# Reshaping a nanobody against a tetratricopeptide repeat protein

The target, a tetratricopeptide repeat protein from Bacteroidota: MASFERIEQIKTFLEKTPEDAFLNYALAIEYIALNKDDEAKSIFVKLIEVQPDYFATYYHLAKLYEREANDSKAIATYEAGINVTKRLGEKHALSELSAALEELTF

The starting binder, a 118-residue nanobody: QVQLQESGGGLVQAGGSLRLSCAASAANFRLYPMGWYRQAPGKERAAAAAATAGGFTFAADSVKGRFTISRDNAKNTVYLQMNSLKPEDTAVYYCAARDIERRGLRYWGQGTQVTVSS

Predicted starting complex, target first:
């Protein structure tokens, strides 16, 4: 299925459940695949505001900040994600976020 | 401009401990990721330990469990506690601050010598 078709399907579902974390996350991922980083970033920023425990958001948002050379926001986003994943006991996500933060700190 | 001054180096026997200090002159010290690097004779400068502005810390595998970085934002100072020192830890140790606006740019101190005798 082409990314455009997946986006239209996701948007249709979002008409009924506009704050669904997975659907918003999936939409942002599709926008990244289309090089629409600003659209993806806007979704992830809102997702963290509304559902900060949806920890899948933090890695991808931080990577978007890295692509725009905003290392300050990337670091803060990784730190926030590490705190959330530590609290939730999400060991694999915690390890991934920590490795990315280490690369930015040195 | 960030200016960094290391202190606390010296001669120590293997198995011993040493604490390095780095005083920073920066208005926004609390915002800078800080690190310790070392350069052994004839080798390139290598990462040893780092700390984010938010207090997360990292250590290179070769020193993990032995070296601990910490920071005191009230004193504009970062520390490196070095325990269980080995002769291969002999190096000039440099404090660094990562520029928060210019990617890849770091400010460096002049270094402090640590010599570990067997």
């Amino acid at each position: 299925m082409a990314s455009f078709e997946r986006i239209e399907q996701i948007k249709t579902f979002l008409e009924k459940t506009p704050e669904d974390a997975f659907l918003n996350y999936a939409l942002a991922i599709e926008y990244i695949a289309l090089n629409k980083d600003d659209e993806a970033k806007s979704i992830f920023v809102k997702l963290i505001e509304v559902q900060p425990d949806y920890f899948a958001t933090y890695y991808h948002l931080a990577k978007l900040y890295e692509r725009e050379a905003n290392d300050s926001k990337a670091i803060a986003t990784y730190e926030a994600g590490i705190n959330v994943t530590k609290r939730l006991g999400e060991k694999h996500a915690l390890s991934e976020l920590s490795a990315a933060l280490e690369e930015l700190t040195f | 401009q960030v200016q960094l001054q290391e202190s606390g180096g010296g001669l120590v026997q293997a198995g011993g401990s040493l604490r390095l200090s780095c005083a920073a002159s920066a208005a926004n010290f609390r915002l800078y990721p800080m690190g310790w690097y070392r350069q052994a004779p004839g080798k390139e400068r290598a990462a040893a330990a780092a700390a984010t502005a938010g207090g997360f810390t990292f250590a290179a595998d070769s020193v993990k469990g032995r070296f601990t970085i910490s920071r005191d934002n009230a004193k504009n100072t970062v520390y490196l506690q070095m325990n269980s020192l080995k002769p291969e830890d002999t190096a000039v140790y440099y404090c660094a601050a990562r520029d928060i606006e210019r990617r890849g740019l770091r400010y460096w101190g002049q270094g402090t010598q640590v010599t570990v005798s067997s």

The site was mostly helical, with target residues I75, I82, L101 and F106 offering hydrophobic surface among the acidic E66, D71, E79 and E102. The binder's CDR2 loop lay across target E79, L101 and T105, while CDR3 reached toward target E66 and D71. Numbering runs sequentially along each chain and follows no antibody scheme.

All structures and binding changes here are computational predictions, not observations. Each candidate was built on, and compared with, the best design so far, called the incumbent.

1. P33V replaced a CDR1 proline that rested against target T105. Predicted affinity improved over the starting design, and this candidate became the incumbent. Valine kept that contact, and binder I100 settled onto target S72 and I75, although some packing on target T105 and F106 was lost elsewhere. Removing the rigid proline may have let the loops sit differently.

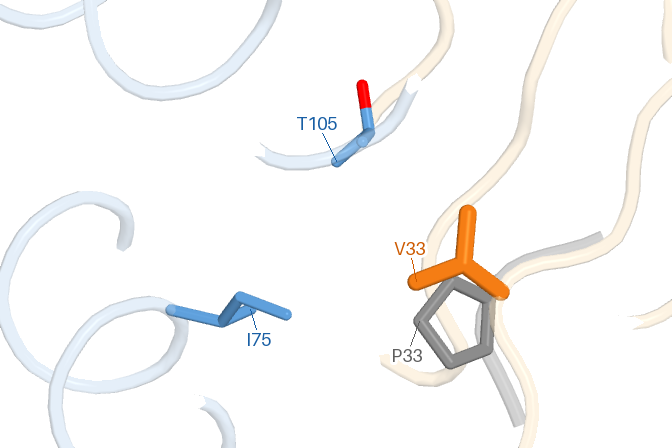
P33V beside target I75 and T105, with the old side chain gray, the new one orange and target residues blue. The close-ups each come from a single predicted structure, whose polar contacts are dashed; the text counts only contacts that most of the models share.

2. V33L+A59L changed the valine on target T105 and a CDR2 alanine that grazed target E102. The model called binding about the same, so the incumbent stayed. L33 additionally reached target I75, while L59 remained at the margin. The extra packing brought no evident benefit.

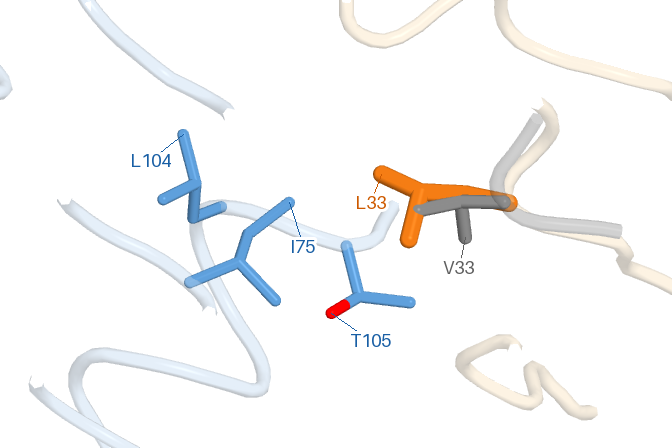
V33L with target I75, L104 and T105.

3. T52V+R98F altered two polar residues. In CDR2, T52 had touched target I75 and hydrogen-bonded to E79; in CDR3, R98 had formed a salt bridge with target D71 and bonded to the L104 backbone. Computed affinity turned out far lower. The candidate could not be placed reliably on the target, perhaps because neither new side chain could supply those polar bonds.

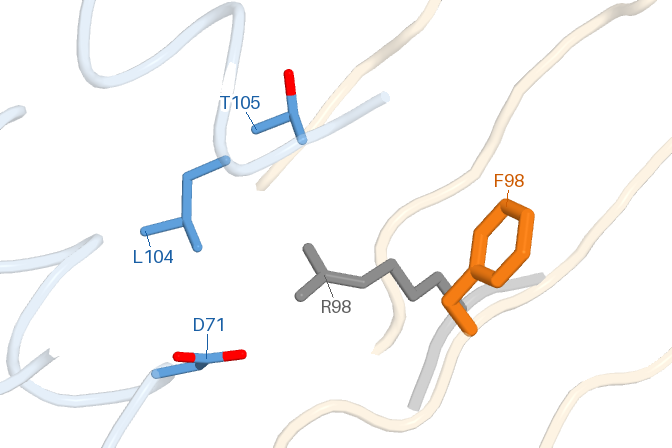
R98F laid onto the earlier design's pose, near target D71, L104 and T105.

4. F58I swapped a CDR2 ring that lay against target L101, E102 and F106. Against the incumbent, modelled affinity was far lower. Isoleucine touched the same residues and target T105 too, so the contacts alone did not explain the drop.

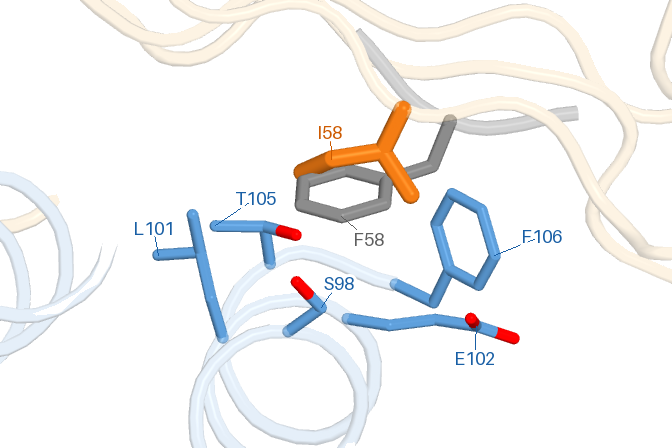
F58I among target S98, L101, E102, T105 and F106.

5. F56I changed the other CDR2 phenylalanine, which covered target E79, I82 and L101. Predicted affinity was retained, and the incumbent stood. Isoleucine kept those partners, and the backbone of binder G54 gained a hydrogen bond to target E79. An aliphatic side chain apparently served here about as well as a ring.

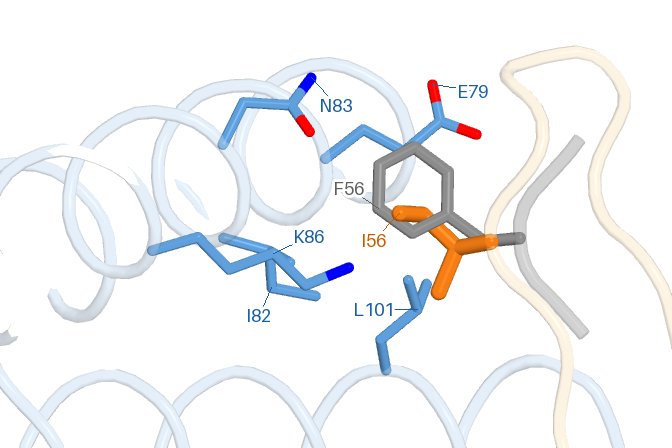
F56I facing target E79, I82, N83, K86 and L101.

6. R98K+I100T changed two CDR3 residues: the arginine bonded to target D71 and L104, and the isoleucine on target S72 and I75. The prediction was enhanced binding, and both substitutions were carried forward. K98 gave up the salt bridge but bonded to the backbone of target L104 and F106. T100 kept the old packing, reached target D71 and made a backbone-to-backbone hydrogen bond with target S72. A small polar residue plausibly suited this polar patch, though either substitution could have driven the gain.

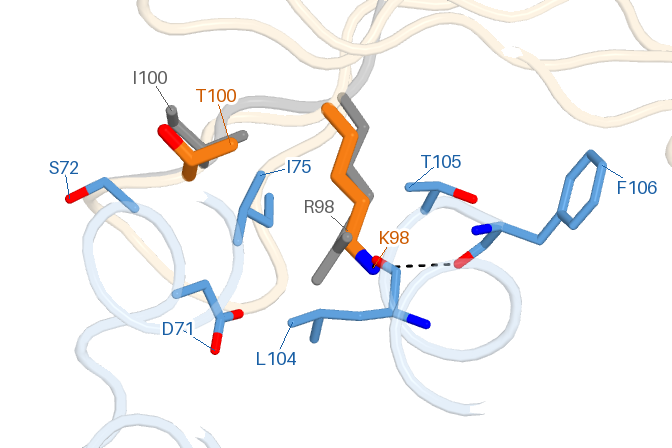
R98K+I100T with target D71, S72, I75, L104, T105 and F106.

7. V33A+G54M shortened the valine on target T105 and added a side chain to a CDR2 glycine that only brushed target E79. Expected affinity came out lower. A33 still met target T105 and M54 leaned on target E79, while binder T100 lost touch with target D71. Lost bulk at 33 or lost flexibility at 54 could have been responsible.

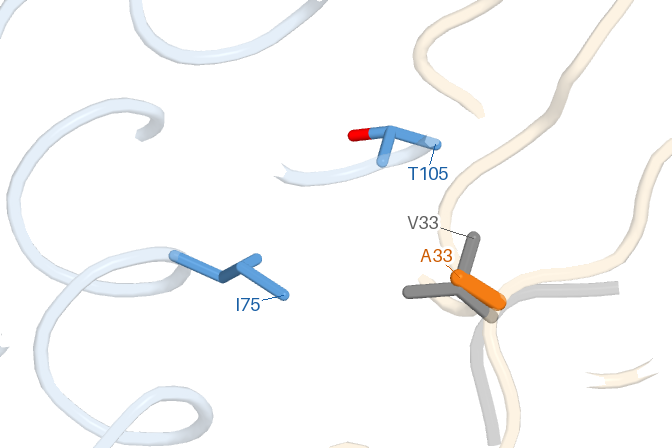
V33A next to target I75 and T105.

8. F56Y+F58R replaced both CDR2 phenylalanines, which together covered target E79, I82, L101, E102, T105 and F106. The candidate's computed affinity was below the incumbent's. Y56 left target E79 and I82 and hydrogen-bonded to E102, while R58 lost target L101 and T105. The more polar pair probably covered the hydrophobic surface less well.

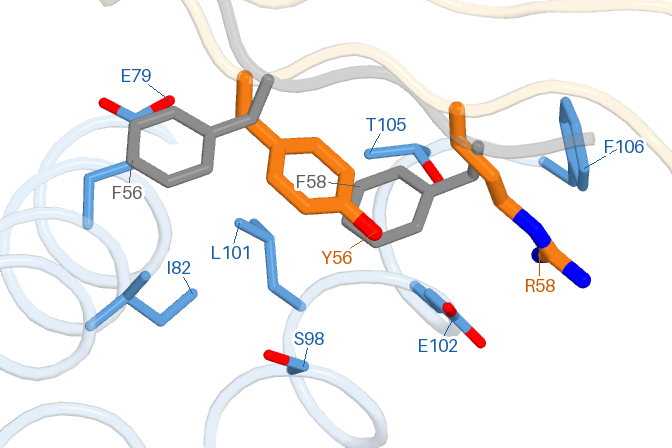
F56Y+F58R across target E79, I82, L101, E102, T105 and F106.

9. T52V, now alone, changed the threonine that touched target I75 and bonded to E79. Predicted affinity diminished. Valine packed against target I75 and T105 but made no hydrogen bond. Because the two side chains are nearly the same shape, the missing hydroxyl was the likely cause.

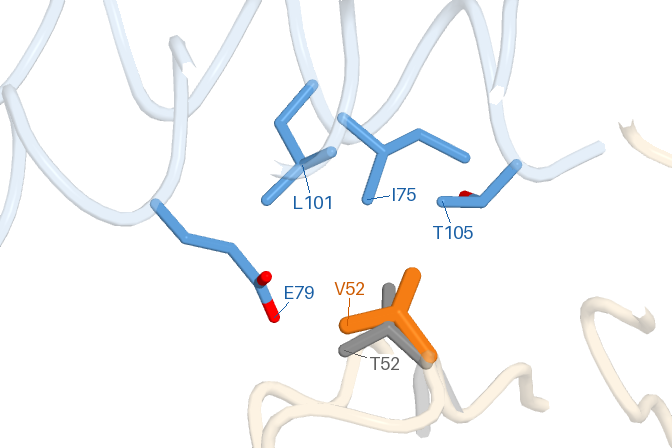
T52V amid target I75, E79, L101 and T105.

10. F58I was tried on the current incumbent, where the ring met target L101, E102, T105 and F106. The model's call was reduced binding. Isoleucine kept those neighbours, but binder K98 lost its bond to target F106 and binder T100 left target I75. Branching close to the backbone may have shifted how the binder sat.

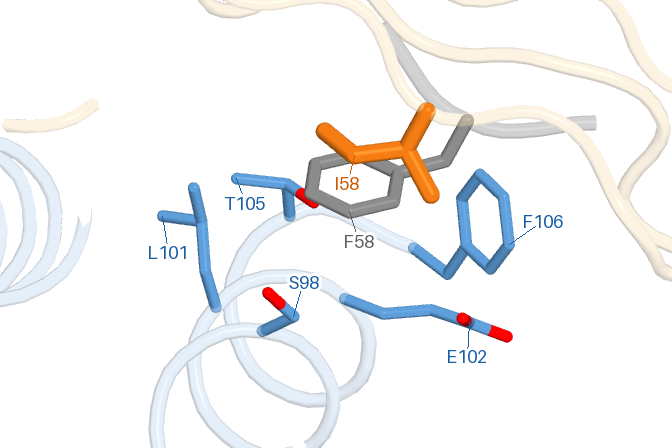
F58I against target S98, L101, E102, T105 and F106.

11. G54H replaced the glycine at the fringe of target E79. Modelled affinity turned out essentially unchanged, and glycine stayed. Histidine both packed against target E79 and hydrogen-bonded to it, but such a bond may only repay the cost of displacing water.

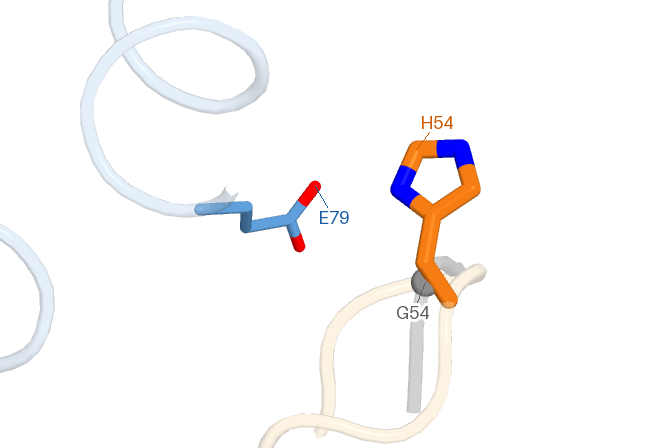
G54H beside target E79.

12. A50F+F58L enlarged a CDR2 alanine on target T105 and F106 and shrank the ring spanning target L101, E102, T105 and F106. Relative to the incumbent, predicted affinity was far lower. F50 gained no new partners, L58 lost target L101 and T105, and binder K98 lost its bond to target F106. The bulky F50 may have crowded its neighbours.

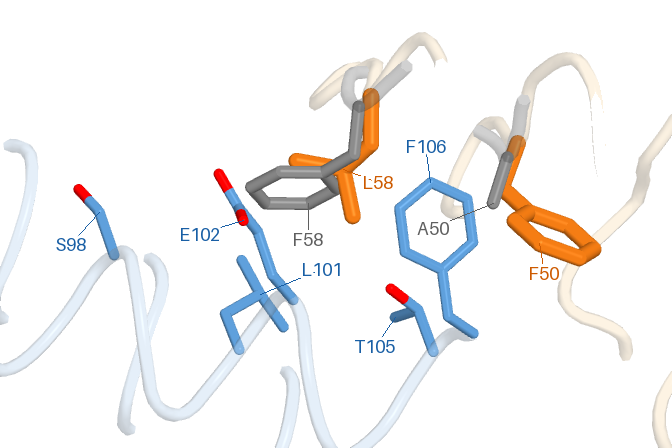
A50F+F58L with target S98, L101, E102, T105 and F106.

13. F56I+R106E changed the ring on target E79, I82 and L101 and reversed the charge of a CDR3 arginine that skimmed target F106. Computed affinity held steady, and neither substitution was kept. I56 preserved the ring's contacts, while E106 made no lasting ones, suggesting that binder position 106 mattered little here.

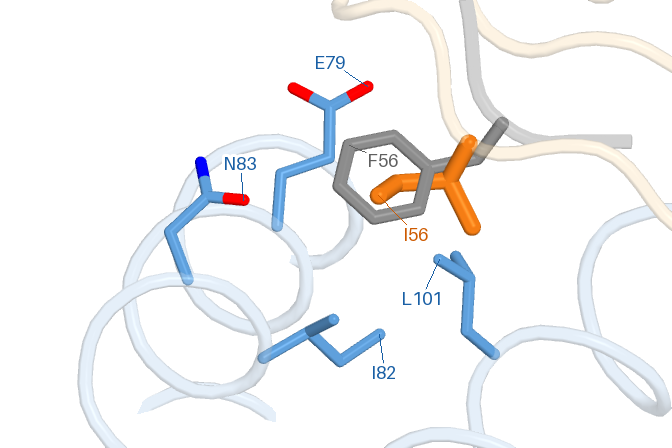
F56I near target E79, I82, N83 and L101.

14. F58L alone replaced the ring resting on target L101, E102, T105 and F106. The prediction was weaker binding. Leucine lost target T105, and CDR3 lost hydrogen bonds to target S72 and F106 as well as packing on I75. The change in CDR2 seemed to spread across the interface.

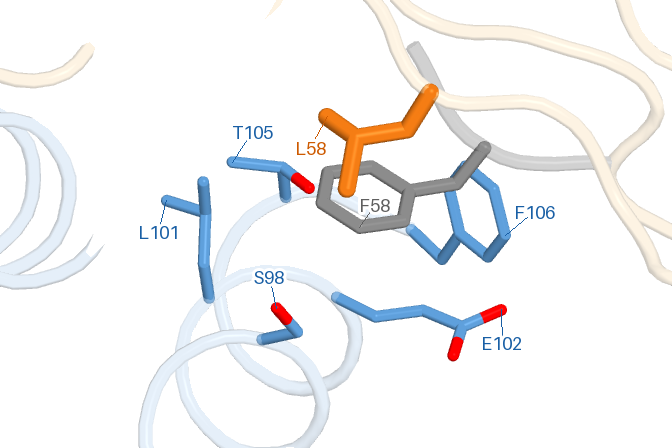
F58L among target S98, L101, E102, T105 and F106.

15. F58A+R103L replaced that same ring and a CDR3 arginine that bonded to the target E66 backbone, touched A69 and paired with D71. Expected affinity proved lower. A58 kept only target E102 and F106, and L103 only target A69. Lost packing and lost charge pairing could both have contributed.

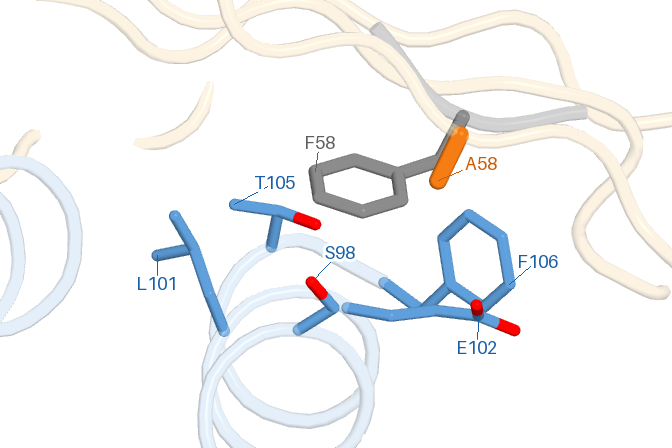
F58A facing target S98, L101, E102, T105 and F106.

16. T52S+R103Q changed the threonine on target I75 and E79 and the arginine on target E66, A69 and D71. This candidate's modelled affinity fell far below the incumbent's. Serine kept the bond to target E79 but lost I75, and glutamine found no stable partner. Losing a positive charge beside an acidic patch probably hurt, though the missing methyl at 52 may have too.

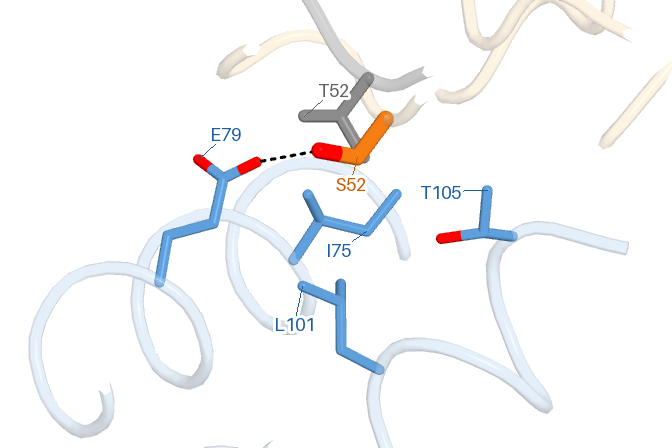
T52S with target I75, E79, L101 and T105.

17. T52Y+F56H replaced the threonine on target I75 and E79 and the ring on target E79, I82 and L101. Predicted affinity diminished sharply. Y52 left target I75 and hydrogen-bonded to T105 instead of E79. H56 kept the old partners and CDR2 gained backbone bonds to target E79, but binder F58 lost target L101 and T105. Tyrosine may have intruded on its space.

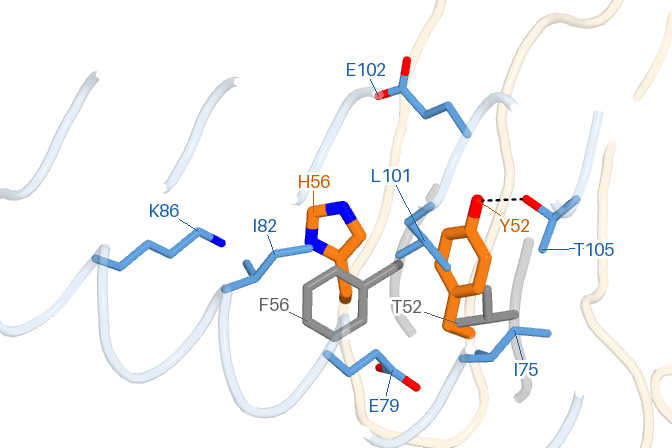
T52Y+F56H amid target I75, E79, I82, L101 and T105.

18. F56I+F58L exchanged both CDR2 rings, one on target E79, I82 and L101, the other on target L101, E102, T105 and F106. The model called binding enhanced, making this the incumbent. I56 kept its contacts and L58 all but target T105. Binder T52 gained packing on target E79 and G54 a backbone bond to it, while binder K98 traded its hydrogen bonds for contact with target T105. Separately, F56I had been neutral on an earlier incumbent and F58L unfavorable, so the smaller pair may have let CDR2 settle as a unit.

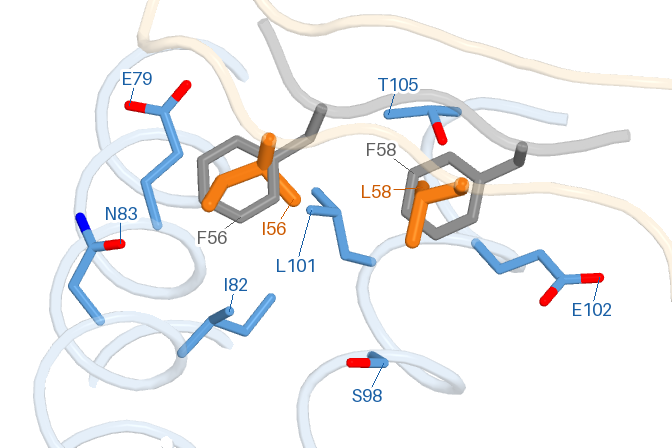
F56I+F58L across target E79, I82, L101, E102 and T105.

19. L58Y+T100I changed the leucine on target L101, E102 and F106 and the threonine on target S72 and I75. Computed affinity turned out far lower. Both new residues kept those contacts and Y58 added a hydrogen bond to target T105, but binder T52 lost target I75. The larger ring may have unsettled CDR2, though its effect was not separated from that of T100I.

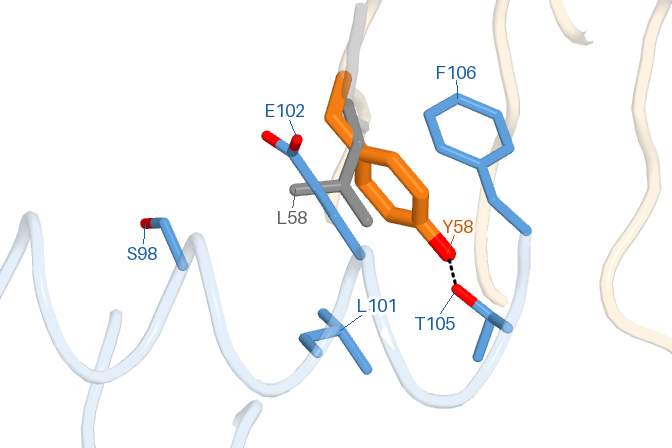
L58Y beside target S98, L101, E102, T105 and F106.

The best design was candidate 18, carrying P33V+F56I+F58L+R98K+I100T, with predicted binding far better than the start and a confidently modelled interface.

Its sequence: QVQLQESGGGLVQAGGSLRLSCAASAANFRLYVMGWYRQAPGKERAAAAAATAGGITLAADSVKGRFTISRDNAKNTVYLQMNSLKPEDTAVYYCAAKDTERRGLRYWGQGTQVTVSS

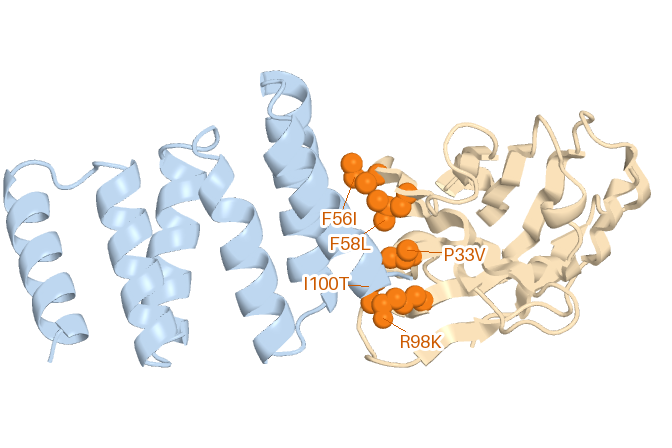
The final complex, with the target pale blue, the binder pale orange and side chains that differ from the start as orange spheres.

The predictions favored a hydrophobic CDR2 over target I82, L101 and F106, with binder I56 and L58 chosen as a pair and small alanines at 47 and 50 against target F106. At 52 they favored threonine, which offered a hydroxyl to target E79 and a methyl to I75, and at 33 they preferred valine to proline against target T105. In CDR3 they favored K98 together with T100, the latter on target S72 and I75, and retained R103 as a positive charge beside target D71.

The model disfavored removing the hydroxyl at 52 or changing F58 alone to isoleucine or leucine. Large rings at 50 or 52, arginine or tyrosine at 58, and neutral residues at 103 also looked worth avoiding, although each appeared only alongside another substitution. Extra contacts at 54 brought no predicted gain: how neighbouring side chains fitted together seemed to matter more than how much of the target each one touched.